# Tuning a minibinder against an HPt domain protein

The starting design is a helical minibinder of 93 residues, set against an HPt domain-containing protein from Hyphomicrobiales incertae sedis. All structures and outcomes here are computed, not measured.

Target: MLVAQRIESSAFDRPLDLVHLSRQTLGDRHLEREVLSIFRSQARKVLFQLEALTDPSNRLEIAHALNGSAKGVGAWRVATAAEALENAARTGAPVGEPLAVLAECISEVVGEIEDLLTEA

Starting binder: SSKVKEAMREVIEALKELPAEYFEYNEFAKEFLQELIKAAEKRVDDDDGDDESALKLLHFLIYQVEPMMDGSSEEFEEVEEMFEELEKEVRSQ

This is the structural model for those sequences.
């Protein structure tokens, strides 16, 4: 059990997989910071829209796009939560829990990015 | 070099012209890509800009966010070819 738990926890213990991001940005720290800043801005807009959403038909579009961008930057928890919301919206299942989980994941990764961008 | 910067602008313009139907659920995908495109333009137009940094951002844009565009298309394949020619040009400089 300990070996399986270590394997599972390494990819999803962190809000942001910095190894993945570094590989995707070819080790360019200036590019990493800019990509993170853009993703943070997108994630904040998504969170605001999901919390204020009066038209549930947009949830599928929002979740799908966020899933894609989250995978690009290594925000695996956000991607997983976005996929769960996408699946619930597509199947007509209740979206309350997936939406709450996604909002929490977004808040967590935005906080992590804010910490990274303010460190010298 | 101004030659490399012009080629980068051509790639950027081709990205802007991609048809909206290539984004299956296009509102947020377009917005995220538009912000990355703006960032690339800023790096290309910066008088003190680093061409390598602009190229790395274009690389990220083309290959790492492609899933948001719901896979390949003929227009996107043309952009990829333009970018490959640009990379060859930069390496020959």
């Amino acid at each position: 059990m300990l070996v399986a738990q270590r394997i599972e926890s390494s990819a999803f213990d962190r809000p942001l997989d910095l190894v993945h991001l570094s590989r995707q940005t070819l080790g360019d720290r200036h590019l990493e910071r800019e990509v993170l800043s853009i993703f943070r801005s997108q994630a904040r807009k998504v969170l605001f829209q999901l919390e204020a959403l009066t038209d549930p038909s947009n949830r599928l579009e929002i979740a799908h796009a966020l899933n894609g961008s989250a995978k690009g930057v290594g925000a695996w928890r956000v991607a997983t939560a976005a996929e769960a919301l996408e699946n619930a919206a597509r199947t007509g299942a209740p979206v309350g829990e997936p939406l709450a989980v996604l909002a929490e994941c977004i808040s967590e990764v935005v906080g992590e990015i804010e910490d990274l961008l303010t460190e010298a | 070099s101004s030659k490399v910067k012009e080629a980068m602008r051509e790639v950027i313009e081709a990205l802007k012209e991609l048809p909206a139907e290539y984004f299956e659920y296009n509102e947020f995908a377009k917005e995220f890509l538009q912000e990355l495109i703006k960032a690339a333009e800023k790096r290309v137009d910066d008088d003190d800009g680093d061409d390598e940094s602009a190229l790395k951002l274009l690389h990220f844009l083309i290959y790492q966010v492609e899933p948001m565009m719901d896979g390949s298309s003929e227009e996107f394949e043309e952009v990829e070819e333009m970018f490959e020619e640009l990379e060859k040009e930069v390496r020959s400089q």

The binder lays its second and third helices across a mostly helical target surface. Helix 2 brings Phe28 and Phe32 to the interface, while Glu31 and Arg43 form salt bridges with target Lys45 and Glu34. Helix 3 contributes Phe60, Gln64 and Met68. Each variant mutates the template, the best binder so far.

## 1. E24S and L36A

Binder Glu24, in a loop, grazes target His64, and Leu36 rests on target Ile38. Following these mutations, the complex shows impaired predicted binding, with no reliable pose. Alanine probably leaves Ile38 less covered, though either mutation could be responsible.

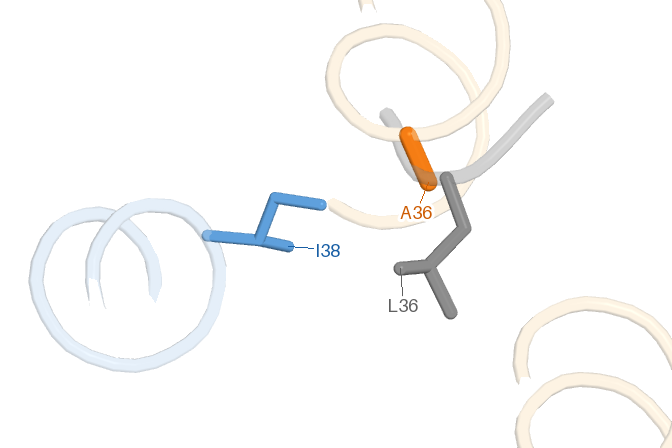
L36A beside target Ile38, with the old side chain gray, the new one orange and target residues blue. Dashes in these pictures mark polar contacts in a single prediction; a bond that most other predictions lack is treated as absent in the text.

## 2. F28T and S53A

Binder Phe28 lies against target Gln42, Val46, Gln49, Ile62 and Ala65; Ser53 brushes target Asp28. Variant and template are predicted to bind about equally, so the template stays. Thr28 keeps Gln42 and Val46 and hydrogen-bonds to Gln49, while Ala53 still brushes Asp28. Binder Asn26 gains contacts with target Glu61 and Ile62, perhaps offsetting the lost ring.

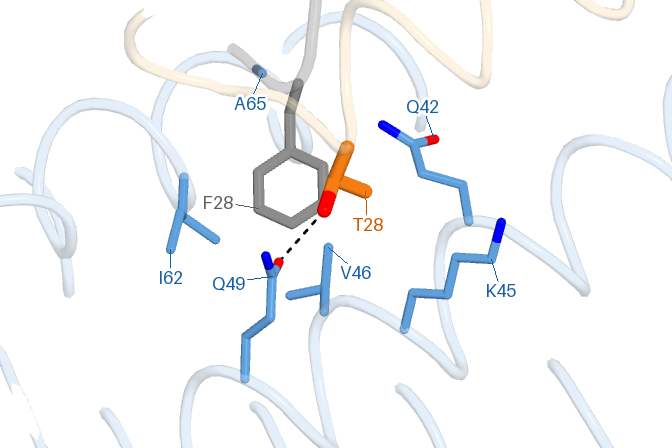
F28T with target Gln42, Val46, Gln49, Ile62 and Ala65.

## 3. F60W and M68I

Binder Phe60 sits on target Gln24 and Val35, and Met68 on target Gly68 and Ser69. The result is a predicted loss of affinity, and placement becomes uncertain. A larger ring or a stiffer, branched side chain may fit poorly, but the effects cannot be separated.

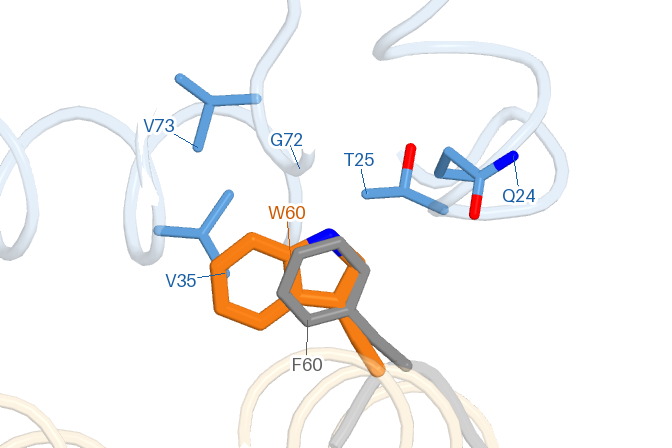
F60W with target Gln24, Thr25, Val35, Gly72 and Val73.

## 4. F32T and R43W

Binder Phe32 nestles among target Ile38, Phe39, Gln42 and Ser69, and Arg43 pairs with target Glu34. The calculations indicate that these mutations disfavor complex formation. No dependable pose emerges, plausibly because hydrophobic packing and a charge pair go together.

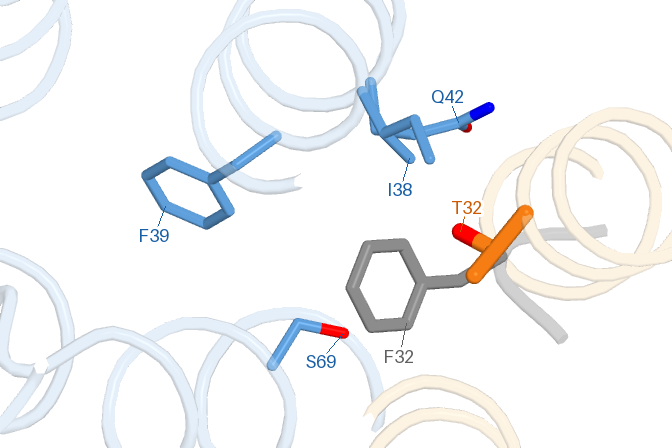
F32T with target Ile38, Phe39, Gln42 and Ser69.

## 5. F32S

Binder Phe32, over target Ile38 and Phe39, now changes alone. Following F32S, modelled binding is impaired, and the binder cannot be placed reliably. A small polar side chain presumably cannot cover this largely hydrophobic patch.

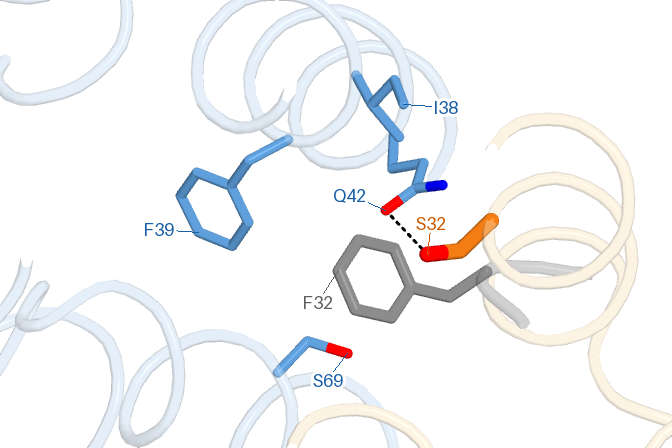
F32S with target Ile38, Phe39, Gln42 and Ser69.

## 6. K56I

Binder Lys56 lies along target Leu26 and Asp28. The variant is expected to bind much as the template does, and is not kept. Ile56 touches target Thr25, Leu26 and Leu31, so hydrophobic contact may compensate for losing a positive charge near Asp28.

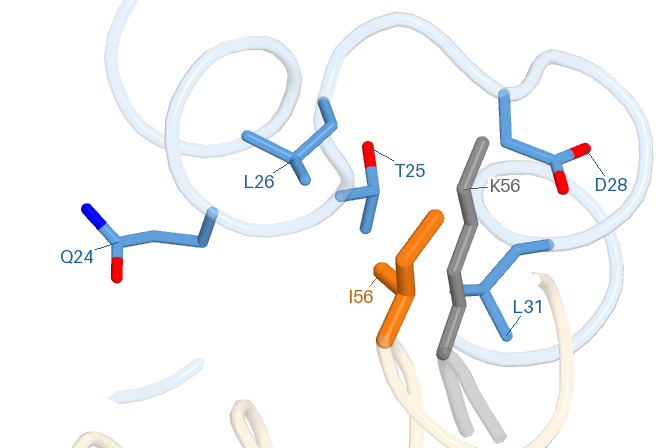
K56I with target Thr25, Leu26, Asp28 and Leu31.

## 7. H59W

Binder His59 only skims target Leu26. H59W brings a predicted drop in affinity and no trustworthy pose. The indole may be too bulky, though so faint an original contact explains little.

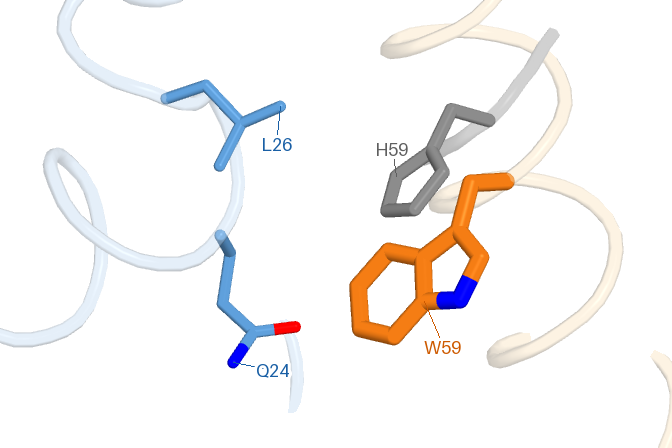
H59W with target Gln24 and Leu26.

## 8. R43Y

Binder Arg43, the partner of target Glu34, changes alone. The calculations find R43Y roughly neutral, and the template stays. Tyr43 rests on target His30, while binder Gln64 and Met68 lose contact with target Gln24 and Ser69, respectively. The salt bridge seems replaceable, at least by this ring.

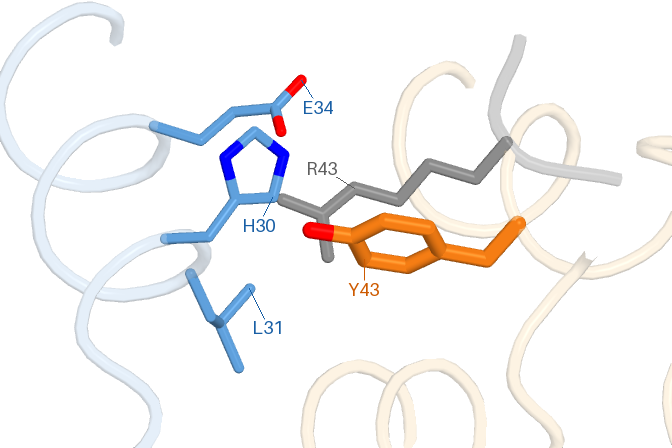
R43Y with target His30, Leu31 and Glu34.

## 9. Q64S

Binder Gln64 hydrogen-bonds to target Gln24. Following Q64S, predicted binding is essentially unchanged, and Gln64 stays. Serine keeps the bond and also nudges against Gln24, suggesting that a short polar group suffices.

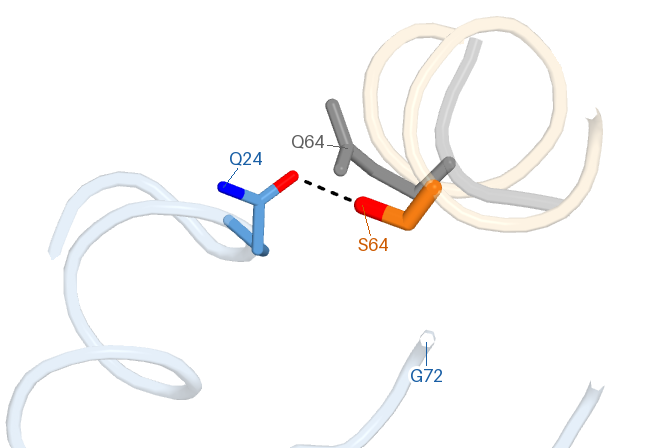
Q64S with target Gln24 and Gly72.

## 10. R43K and F60M

Binder Arg43 pairs with target Glu34, and Phe60 covers target Gln24 and Val35. This variant is predicted to bind more weakly than the template, without a settled pose. Lysine retains the charge, so suspicion falls on the missing ring, although neither mutation is isolated.

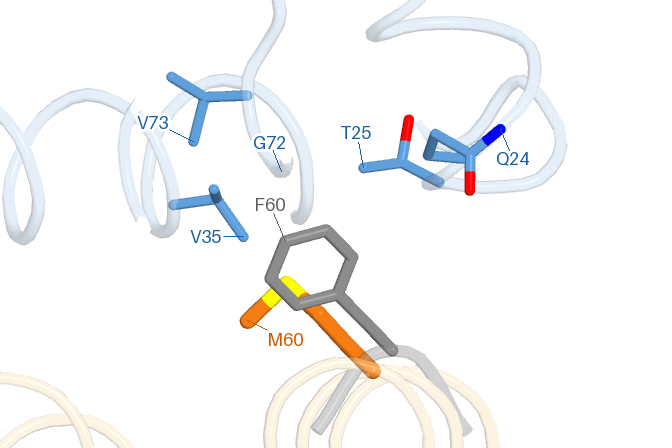
F60M, laid onto the template's pose, with target Gln24, Thr25, Val35 and Gly72.

## 11. E35F and F60S

Binder Glu35 leans on target Ile38, and Phe60 on target Gln24 and Val35. Computed affinity falls, and the pose is again uncertain. Serine probably leaves a gap over Val35, but the new ring at 35 could also interfere.

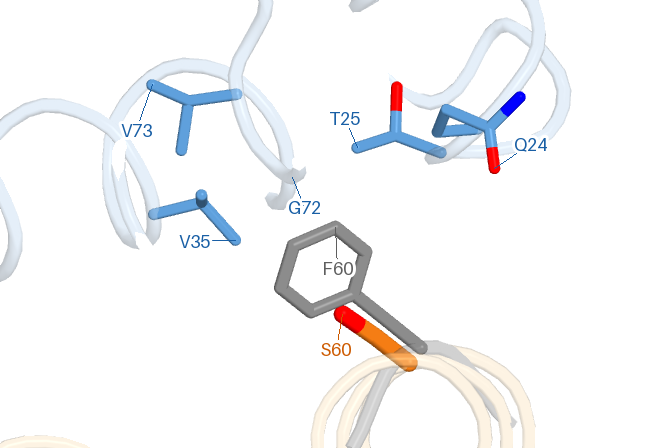
F60S, laid onto the template's pose, with target Gln24, Thr25, Val35 and Gly72.

## 12. F32Y

Binder Phe32, among target Ile38, Phe39, Gln42 and Ser69, gains a hydroxyl. The calculations indicate that F32Y strongly favors complex formation, and this variant becomes the template. Tyr32 keeps the same neighbors, while binder Asn26 now touches target Glu61 and Ile62 and hydrogen-bonds to the Glu61 backbone.

Tyrosine preserves the ring that serine lacked, and its hydroxyl may suit the patch's polar edge. Still, the contacts do not explain so large a gain: similar Asn26 contacts appeared in variant 2 without net benefit.

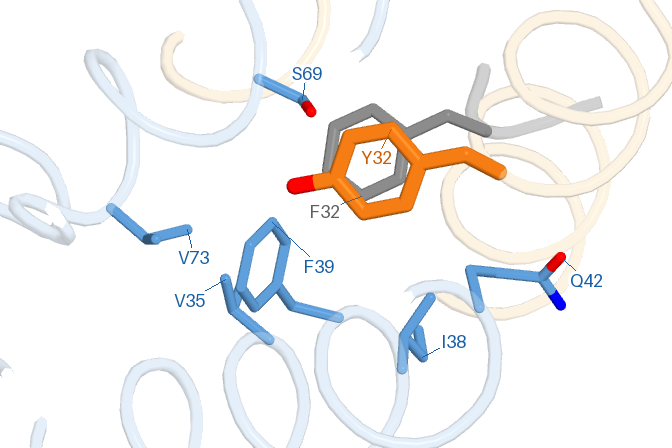
F32Y with target Val35, Ile38, Phe39, Gln42, Ser69 and Val73.

## 13. N26G

Binder Asn26, in a loop, holds the backbone of target Glu61 and touches Ile62. Following N26G, predicted binding is severely impaired. Glycine scarcely reaches Glu61, and binder Met69 loses its backbone hydrogen bond to target His64. Removing the amide likely frees an anchor and loosens the loop.

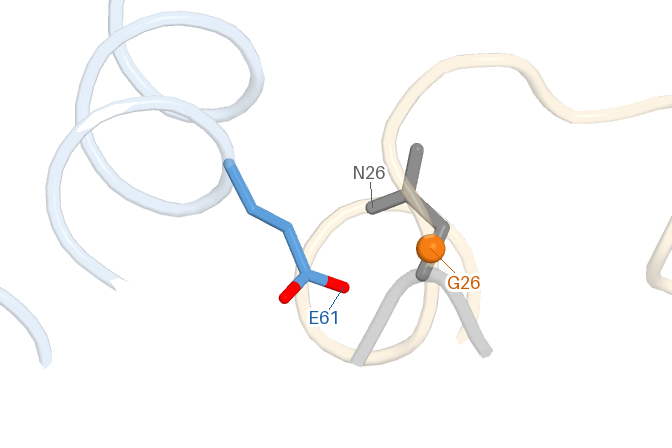
N26G with target Glu61, the old binder laid onto the new pose.

## 14. N26Y

The same binder Asn26, bonded to target Glu61, becomes aromatic. The variant is predicted to bind far more weakly than the template. Tyr26 finds no lasting contact, and binder Phe28 shifts from target Gln42, Val46 and Ala65 toward Asn58. Taken with glycine, this suggests that asparagine's compact hydrogen-bonding geometry matters more than bulk.

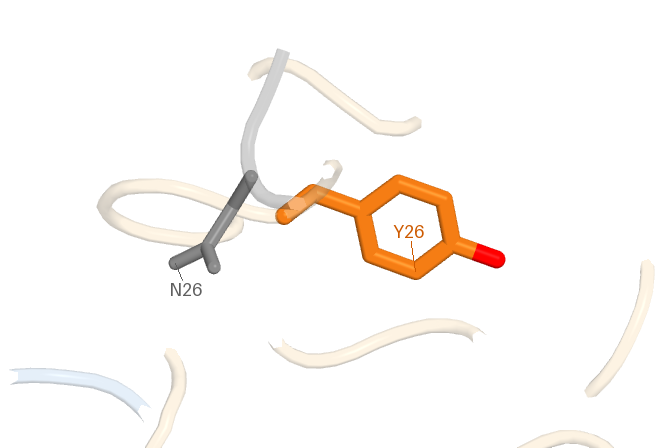
N26Y, the old binder laid onto the new pose, with no target residue close enough to draw.

## 15. E27P

Binder Glu27, early in helix 2, touches target Gln49. E27P gives a large predicted affinity loss. Pro27 has no stable partner, Asn26 leaves target Ile62, and binder Pro67 loses its backbone bond to target His64. Proline's constrained backbone may distort the junction of loop and helix.

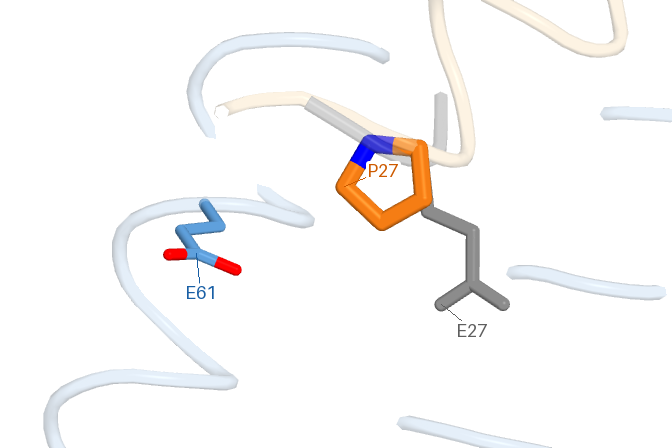
E27P with target Glu61, the old binder laid onto the new pose.

## 16. E24A and P67L

Binder Glu24 has no persistent contact in this template; Pro67 touches target Gly68 and bonds through its backbone to target His64. The calculations indicate that the pair favors complex formation, and both mutations are carried forward. Ala24 remains unengaged, Leu67 rests on target Lys71, and binder Phe28 moves from target Gln42 and Val46 to Asn58, Glu61 and Ile62. Leucine may suit lysine's aliphatic stem and regularize helix 3, but neither mutation can be credited alone.

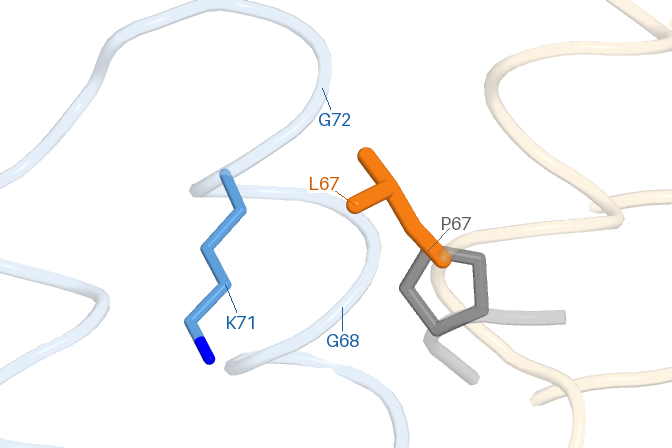
P67L with target Gly68, Lys71 and Gly72.

## 17. K42R and E66G

Neither binder Lys42 nor Glu66 steadily contacts the target. Following these mutations, predicted binding is about unchanged, and the template stays. Arg42 forms a salt bridge with target Glu34, while Gly66 remains unengaged. The bridge may add little with Arg43 already serving Glu34 in the template, or glycine may offset it by weakening the helix.

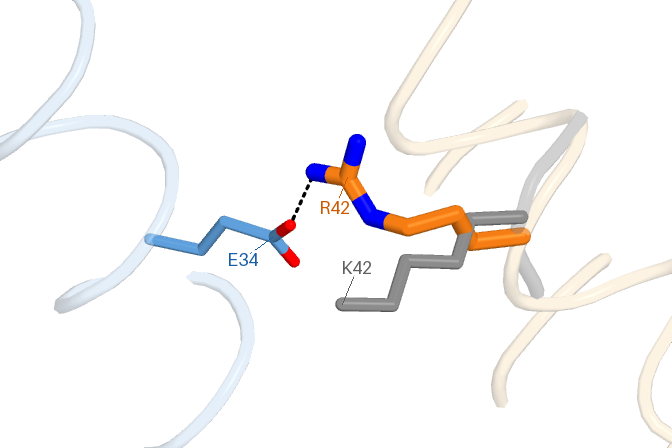
K42R with target Glu34.

## What the target wants

The best design is variant 16, which carries E24A, F32Y and P67L. It is predicted to bind far better than the start, with a confidently modelled interface.

Final binder: SSKVKEAMREVIEALKELPAEYFAYNEFAKEYLQELIKAAEKRVDDDDGDDESALKLLHFLIYQVELMMDGSSEEFEEVEEMFEELEKEVRSQ

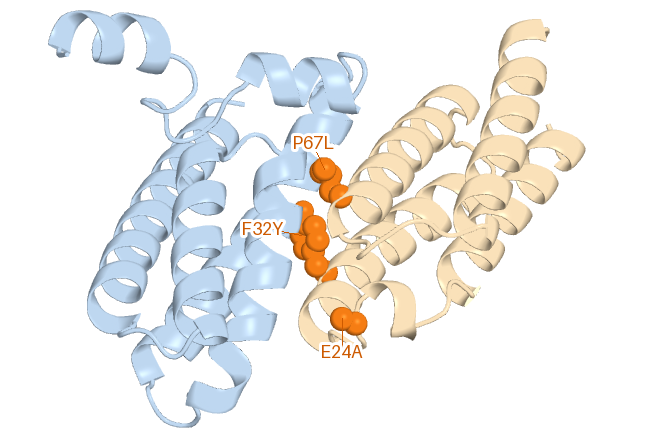
The final complex, target pale blue and binder pale orange, with side chains that differ from the start as orange spheres.

The predictions favor an aromatic ring at binder position 32, preferably tyrosine, over target Ile38 and Phe39, and asparagine at 26 to hold the backbone of target Glu61. Phe60, over target Gln24 and Val35, looks worth keeping, although it was only ever changed alongside another residue. Leu67 against target Lys71 is favored in combination with Ala24.

In the final model, binder Leu36, Leu57 and Met68 extend the hydrophobic face, while Tyr63 and Asp70 hydrogen-bond to target His20 and His64. There appears to be latitude at binder positions 28, 43, 56 and 64, where replacements found alternative contacts or kept the old one. The predictions argue against a small polar residue at 32, glycine or tyrosine at 26, proline at 27 and tryptophan at 59.